Designing a minibinder against a Rieske protein

A surface made mostly of loops poses a mixed chemical problem. This site, on a Rieske (2Fe-2S) protein from an Actinomycetota bacterium, offers exposed backbone groups, positively charged side chains and hydrophobic patches. A binder has to cover the greasy parts without stranding polar groups away from water.

The target sequence is: MTYVLGGLADFPLDKATSVKAGGTSYVVVRSSEAPDDVCVVVNKCPHAGLSLTKGPRGEYADGVITCPWHNSRFDVCTGENLDWTPGVAGIAVPRWSRKLIAMGKSPAPLEVVAVTIEDGKVVIDP

The starting design, a 66-residue minibinder, is: NPEVEKFFDYIFKLVKRIFEQYLYYLENFDEDDEDDAEEYEQIMKMTRQQFLIVLIIAEAFLELNQ

This is the structural model for those sequences.
């Protein structure tokens, strides 16, 4: 099933935008360095399964999205985990407590979604 | 004692941020949104876990400074 997430102009440059299609929430990032393309991931942190965008401490900057809950960091285009559960609600925790916060979950990537730009529109076929 | 003050400031900041995150969720909760309804129980569980982590960190500090 294909979904149109929106036109390119609907996605502000250098910001993460959440959008829902087919019962699934996605994060779309449009970079000022490549404004005719986007990166799309499923809006779900692999640690606890919570939204990457529904929190005041979730952030996006320079290709990296930060989960608001335990502050894991990911490359938004490749899904690669860059840091795993380093904090709580935006506050760094002692290094020994990071394993406690991870709750036995090993580092895992975001789910990257293949995207096509068709006539200036962001199209996915999950 | 500067170390105790620094520790208290750190713990207060953690508690405040956890509570702010919980309040943010409540203020933006839409009971008619199925995603929000599915997440409610996990958010409550996560909030409890975060406060438990704060207590464990506080206990570790007290043992080191007894």
């Amino acid at each position: 099933m294909t979904y149109v997430l929106g036109g390119l102009a609907d996605f502000p440059l250098d910001k993460a935008t959440s959008v829902k299609a087919g019962g699934t929430s996605y994060v779309v990032v449009r970079s000022s360095e490549a404004p005719d393309d986007v990166c799309v991931v499923v809006n779900k942190c692999p640690h606890a399964g919570l939204s990457l965008t529904k929190g005041p401490r979730g952030e996006y900057a320079d290709g990296v999205i930060t989960c608001p809950w335990h502050n894991s960091r990911f490359d938004v285009c490749t899904g690669e985990n860059l840091d795993w559960t380093p904090g709580v609600a935006g506050i760094a925790v002692p290094r020994w407590s990071r394993k406690l916060i991870a709750m036995g979950k090993s580092p895992a990537p975001l789910e990257v979604v293949a995207v096509t730009i068709e006539d200036g529109k962001v199209v996915i076929d999950p | 004692n500067p170390e105790v003050e620094k520790f208290f400031d750190y713990i207060f900041k953690l508690v405040k941020r956890i509570f702010e995150q919980y309040l943010y969720y409540l203020e933006n909760f839409d009971e008619d949104d199925e995603d929000d309804a599915e997440e409610y129980e996990q958010i409550m569980k996560m909030t409890r876990q975060q406060f438990l982590i704060v207590l464990i960190i506080a206990e570790a500090f007290l043992e080191l400074n007894q």

All structures and binding outcomes here are computational predictions, and none has been measured.

The binder meets the target with two helices. The first runs past the target's Ile91, Arg57 and Pro56, while the second extends from the target's Lys20 and Lys54, across Leu50 and Trp69, to Trp96. Every mutation is in the binder, and each trial builds on the best design so far.

Is Y24F predicted to be deleterious to binding? No, it comes out about neutral. Tyr24, in the binder's first helix, lies against the target's Lys54, Gly55 and Pro56. Phenylalanine lacks the hydroxyl and loses touch with Lys54, but still covers the other two, suggesting that the ring does the useful work. The starting design stays.

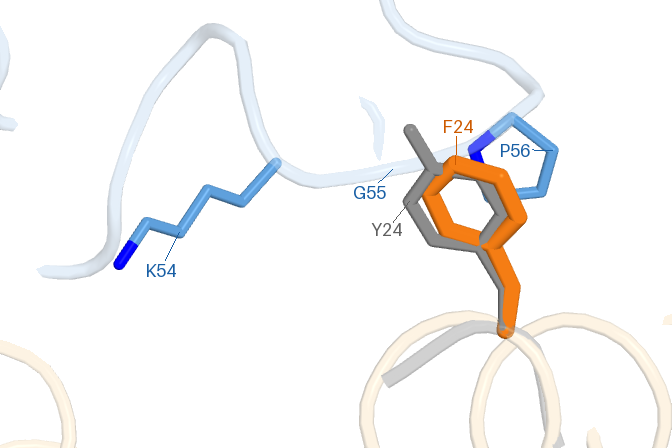
Y24F beside the target's Lys54, Gly55 and Pro56, with the old side chain gray, the new one orange and target residues blue. Each close-up shows one of several predicted models, with close polar atoms joined by dashes; the text follows the consensus of the predictions, so the two can differ.

Is the variant with Q21E and Q49M expected to bind less well? Yes, weaker binding is predicted, and both are dropped. The binder's Gln21 hydrogen-bonds to the backbone of the target's Pro68 beside Trp69, while Gln49, in the second helix, touches the target's Met103. The variant cannot be placed reliably, so its contacts are unknown. Glutamate cannot donate a hydrogen bond as glutamine can, which is a possible cause, though this trial does not separate the mutations.

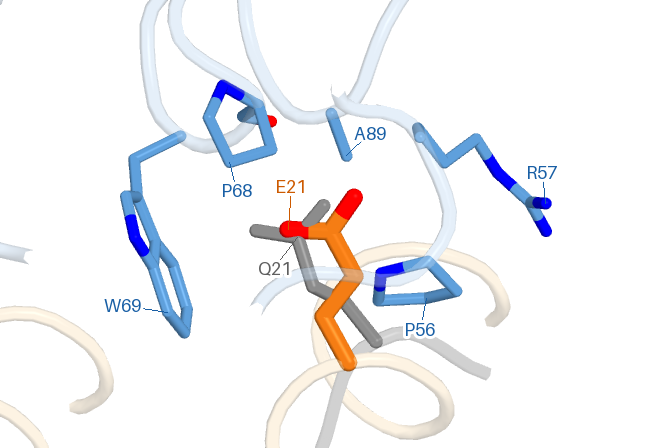
Q21E near the target's Pro68, Trp69 and Ala89.

How is predicted binding affected by I43M? It isn't, really. The binder's Ile43, in the second helix, rests against the target's Leu50 and Trp69. Methionine keeps only Trp69, but the binder's Glu39 now reaches Leu50 and its Tyr25 reaches Trp69. These shifts may offset the loss, and the mutation is not kept.

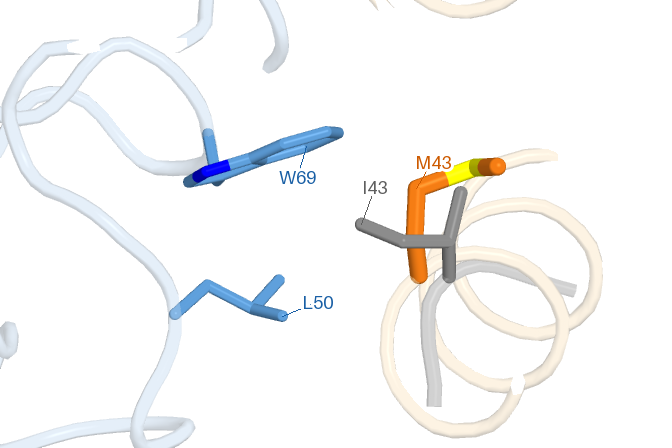
I43M with the target's Leu50 and Trp69.

Would R17E, Q50L and A60D together be expected to raise or lower binding? Lower it, most likely. The binder's Arg17 lies by the target's Arg57 and Ile91, Gln50 hydrogen-bonds to the backbone of the target's Trp69, and Ala60 touches the target's Trp96. No dependable bound arrangement emerges, and the set is discarded. Glutamate might suit the nearby arginine, but leucine cannot make the side-chain hydrogen bond, and aspartate brings charge to a nonpolar contact. Any of the three could be responsible.

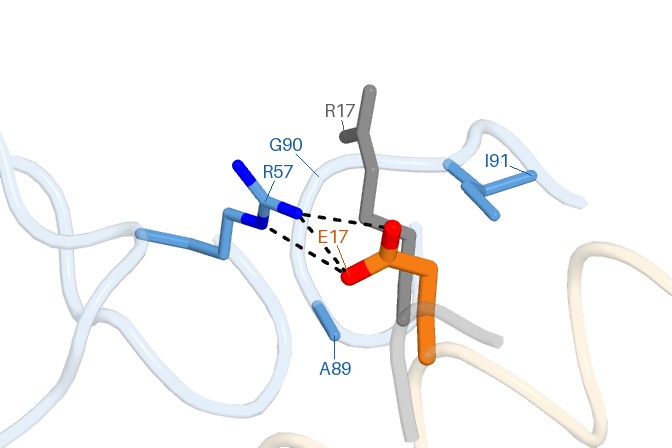
R17E near the target's Arg57, Ala89 and Ile91.

Hypothetically, would R17V, M46W and Q50Y make this binder worse or better? Worse, by prediction, so none is kept. The binder's Met46 sits among the target's Leu50, Trp69 and His70, a helical turn from Gln50. Large rings at both positions might crowd this region, while valine at 17 offers the target's Arg57 no polar partner. These remain guesses, since the model finds no convincing placement for the variant.

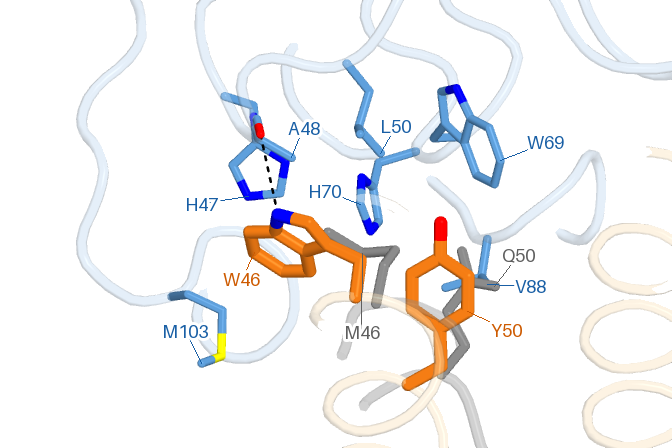
M46W and Q50Y among the target's Leu50, Trp69, His70 and Val88.

Is A60I expected to be deleterious? No, it is predicted to be neutral. Toward the end of the binder's second helix, isoleucine touches the target's Trp96 just as alanine does, while the binder's Ile57 slips away from the target's Pro94. The extra bulk apparently buys little, and Ala60 stays.

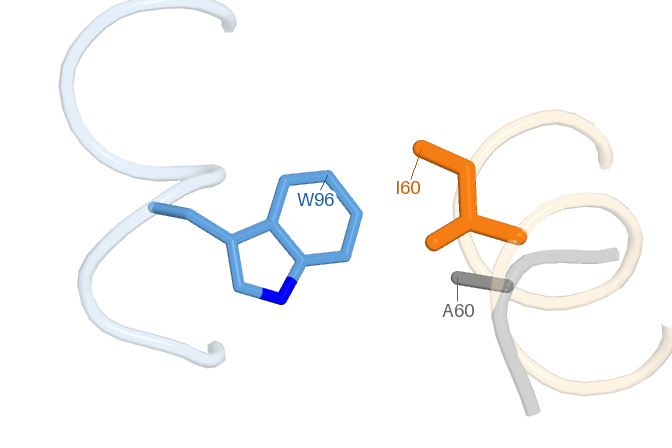
A60I against the target's Trp96.

Would the variant with F12E and Q49H be expected to bind less well? No, comparable binding is predicted. Position 12, in the binder's first helix, makes no lasting contact with the target as either residue. Histidine at 49 meets the target's Met103 as glutamine does. With these contacts unchanged, a similar result is reasonable, and the starting design is retained.

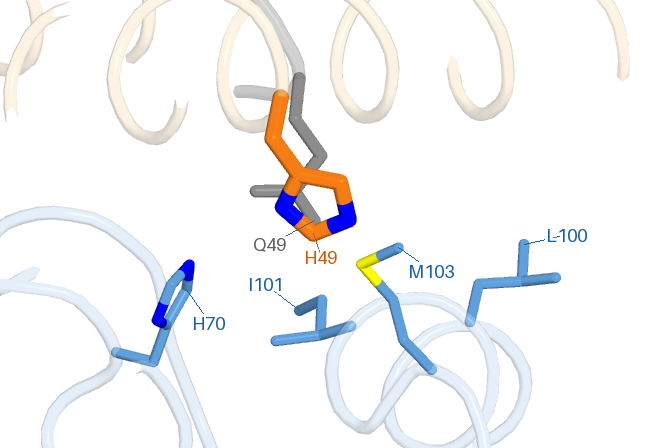
Q49H near the target's His70, Leu100, Ile101 and Met103.

How is predicted binding affected by R17N? Positively, and this becomes the best design so far. The binder's Arg17 holds a positive charge close to the target's Arg57. Neutral asparagine instead hydrogen-bonds to that arginine and to the backbone of the target's Ala89, while still touching Ile91. Exchanging repulsion for hydrogen bonds probably explains the gain. It comes even though the binder's Lys16 now lies near Arg57 and some contacts lapse, including that of the binder's Glu39 with the target's Ser51 backbone.

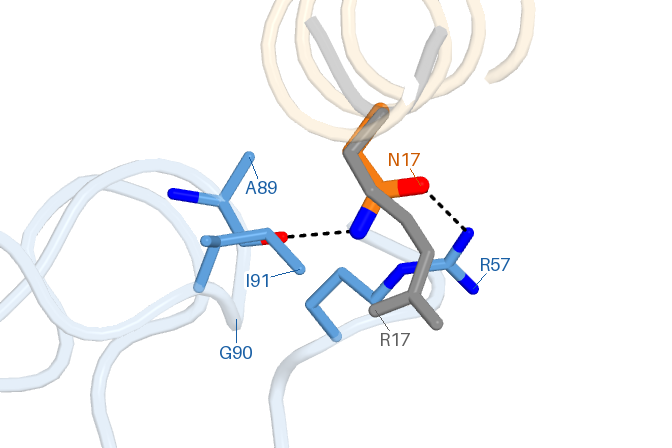
R17N with the target's Arg57, Ala89 and Ile91.

Would Q21N, E39Y and I56Y together be expected to raise or lower binding? Lower it, most likely, and they are set aside. The binder's Gln21 at this stage hydrogen-bonds to the backbone of the target's Lys54, and asparagine switches to that of Pro68. Tyrosine at 39 gives up a salt bridge with Lys54 and only grazes the target's Lys44 and Gly49. Tyrosine at 56 keeps the target's Leu100 but loses Trp96. The losses at 39 and 56 are both plausible causes.

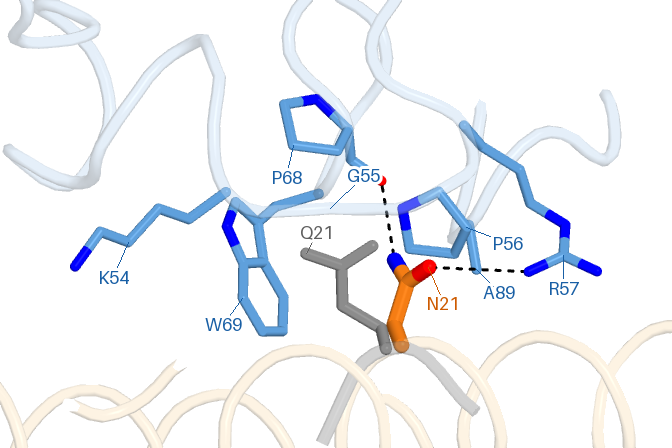
Q21N among the target's Lys54, Pro56, Pro68, Trp69 and Ala89.

Hypothetically, would D35E and I43L make the binder worse or better? Better, the prediction says, and both are carried forward. Early in the binder's second helix, the longer Glu35 preserves the salt bridge with the target's Lys20 and also lies along that residue. Leu43 keeps the target's Trp69 but releases Leu50. Meanwhile the binder's Tyr25 reaches Leu50 and hydrogen-bonds to the target's Ser51 backbone, and the binder's Gln42 bonds to the target's Ala48 backbone. The gain may come from this wider adjustment, and neither mutation can take sole credit.

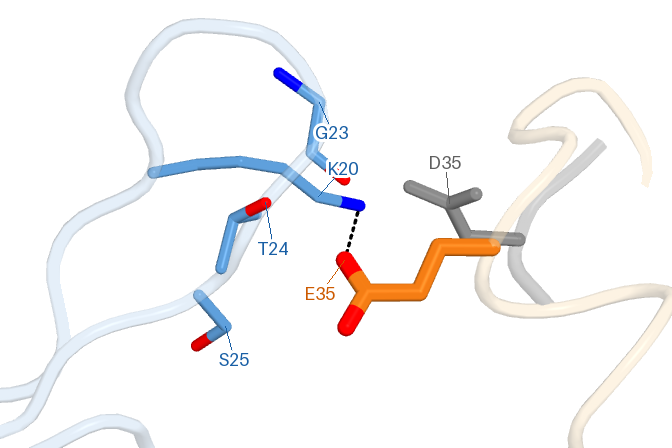
D35E beside the target's Lys20, Thr24 and Ser25.

Is Q42D predicted to be deleterious? Yes, and Gln42 stays. This second-helix glutamine touches the target's Ala48 and Leu50 and hydrogen-bonds to the Ala48 backbone. Aspartate retains only Leu50, probably because it is shorter and lacks a side-chain donor. The binder's Tyr25 also loses the target's Leu50 and Ser51, and its Met46 loses the target's Met103, so the cost may extend beyond one bond.

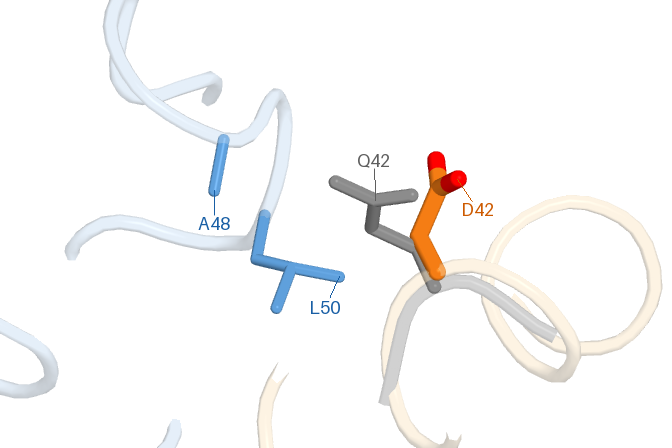
Q42D with the target's Ala48 and Leu50.

Is weaker binding predicted for E35Q with Q49M? No, binding is expected to stay about level, and the pair is not adopted. The binder's Gln35 trades the salt bridge with the target's Lys20 for a hydrogen bond to the Ser25 backbone. Met49 keeps the target's Met103 and adds His70. Elsewhere, the binder's Glu39 loses its salt bridge with the target's Lys54, while the binder's Asn28 gains a backbone hydrogen bond to that lysine. Gains and losses seem to balance.

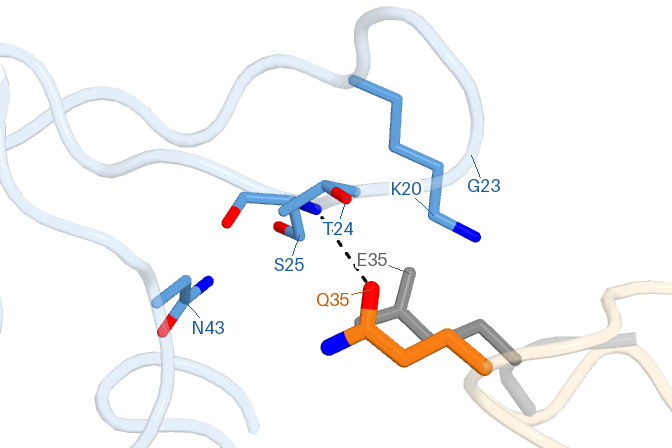
E35Q near the target's Lys20 and Ser25.

How is predicted binding affected by E39L? Negatively, so the glutamate is retained. Leucine touches the target's Leu50 but cannot form the salt bridge with Lys54. The binder's Tyr25 also loses its bond to the target's Ser51 backbone, and its Met46 loses the target's Ala48. The preceding trial lost the same salt bridge without a net penalty, but gained another polar link to Lys54. Here, a hydrophobic contact appears to be inadequate compensation.

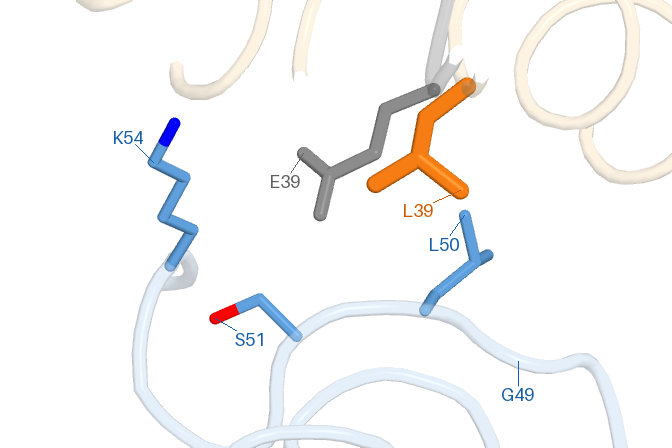
E39L among the target's Leu50, Ser51 and Lys54.

Would L43V and M46V be expected to raise or lower binding? Raise it, most likely, and both join the best design so far. The binder's Val43 touches the target's Leu50 as well as Trp69. Val46 contacts the target's Leu50 and His70, giving up methionine's reach to Ala48, Trp69 and Met103. The binder's Glu39 regains its hydrogen bond to the target's Ser51 backbone, as the binder's Tyr25 loses its own. Smaller side chains may let the helix settle more comfortably, though their separate effects are unknown.

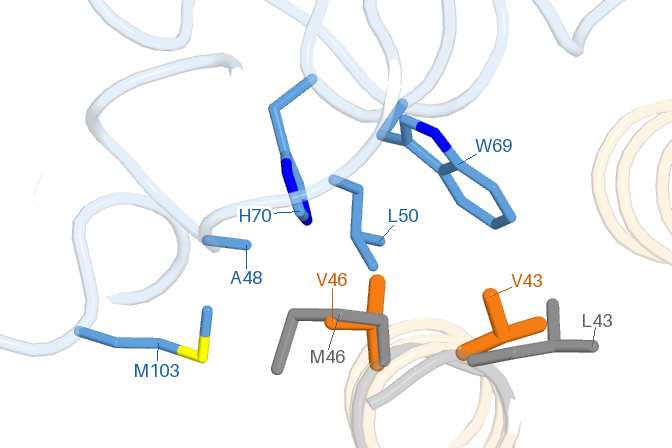
L43V and M46V facing the target's Leu50, Trp69 and His70.

Hypothetically, would K45F, Q49H and I57F make the binder worse or better? Better, according to the model, and all three are kept. The binder's Lys45 has no persistent partner, whereas Phe45 reaches the target's Met103, which His49 also touches. Phe57 preserves isoleucine's contacts with the target's Pro94, Trp96 and Ser97 and adds Val93. The binder's Ile53 also gains the target's Leu100. Broader hydrophobic coverage is a likely explanation. Q49H made little difference in its earlier pairing, which points toward the phenylalanines without distinguishing between them.

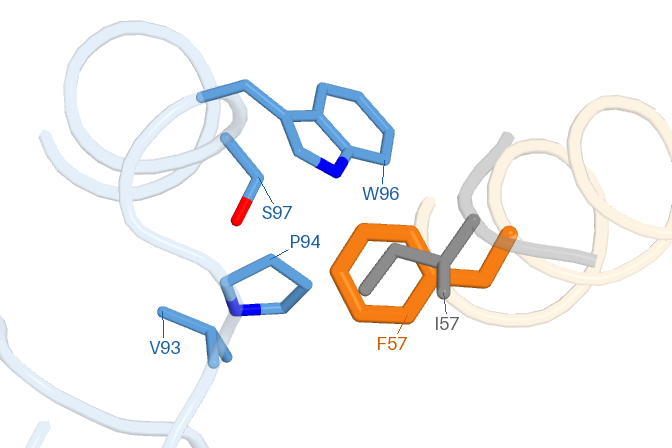
I57F against the target's Val93, Pro94, Trp96 and Ser97.

Are E39W and V46Y together predicted to be deleterious? Yes, strongly so, and both are rejected. The binder's Trp39 lies against the target's Ser51 and Lys54 but forfeits the hydrogen bond and salt bridge that glutamate makes with them. Tyr46 spreads over the target's Ala48, Leu50, Trp69, His70 and Met103, while the binder's Val43 loses Leu50. Despite its wide reach, the ring may be wedging the surfaces apart, compounding the polar losses at 39.

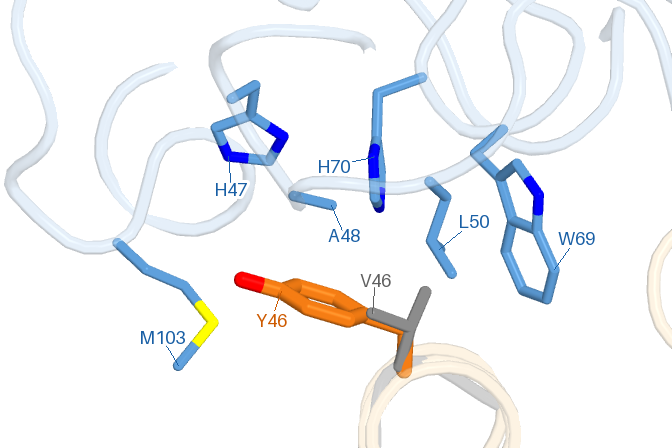
V46Y among the target's Ala48, Leu50, Trp69, His70 and Met103.

Would the variant with D36N and I56L be expected to bind less well? Yes, weaker binding is predicted, and neither is kept. The binder's Asp36 forms a salt bridge with the target's Lys54, whereas neutral asparagine finds no stable partner. Leucine at 56 only brushes the target's Leu100, which isoleucine contacts more fully. The binder's Glu35 also loses the target's Lys20, and its Glu39 loses the target's Leu50 and Ser51. Loosening at both ends of the second helix may explain the decline.

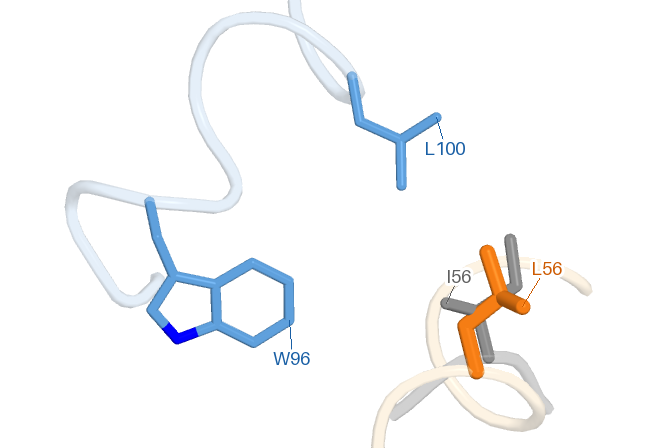
I56L near the target's Trp96 and Leu100.

The best design overall carries R17N, D35E, I43V (reached by way of leucine), K45F, M46V, Q49H and I57F. It is predicted to bind far better than the starting design, and its interface is modelled with confidence.

Its sequence is: NPEVEKFFDYIFKLVKNIFEQYLYYLENFDEDDEEDAEEYEQVMFVTRHQFLIVLIFAEAFLELNQ

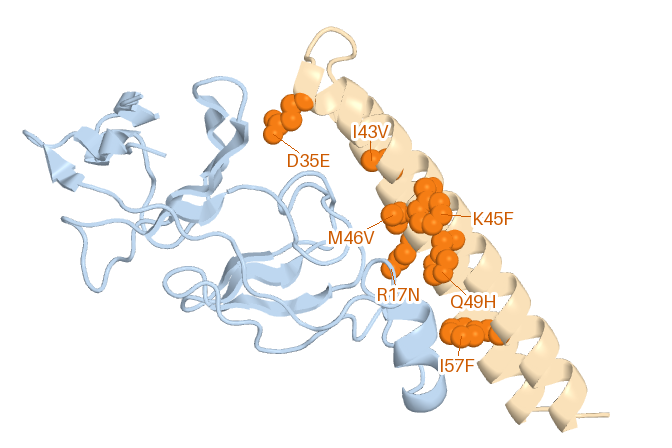
The final complex, with the target pale blue, the binder pale orange and side chains that differ from the start shown as orange spheres.

For this target, the predictions favor a hydrophobic strip supported by well-placed polar groups. On the binder's first helix, they favor asparagine over arginine at 17, where it can hydrogen-bond to the target's Arg57 and Ala89. Either tyrosine or phenylalanine serves at 24. The binder's Tyr10, Leu14 and Ile18 cover the target's Val88 and Ile91, and its Glu20 pairs with Arg57, though these positions were never varied.

Acidic residues at binder positions 33, 35, 36 and 39 meet the target's Lys20 and Lys54. The clearest case is Glu39, since every variant replacing it is predicted to bind less well, while 35 appears more forgiving. The binder's Gln42 is preferred to aspartate, and its Gln21 and Gln50 supply further hydrogen bonds to the target's backbone, though those two were changed only in combinations.

Along the rest of the second helix, the predictions favor the valine pair at 43 and 46 against the target's Leu50 and Trp69. They favor aromatic rings at 45 and 57, toward the target's Met103 and the patch around Trp96, with isoleucine retained at 56 beside Leu100. Positions 49 and 60 tolerate some variety. The changes to avoid are arginine at 17, hydrophobic replacements for Glu39, aspartate at 42 and, on the weaker evidence of combined mutations, large rings at 46.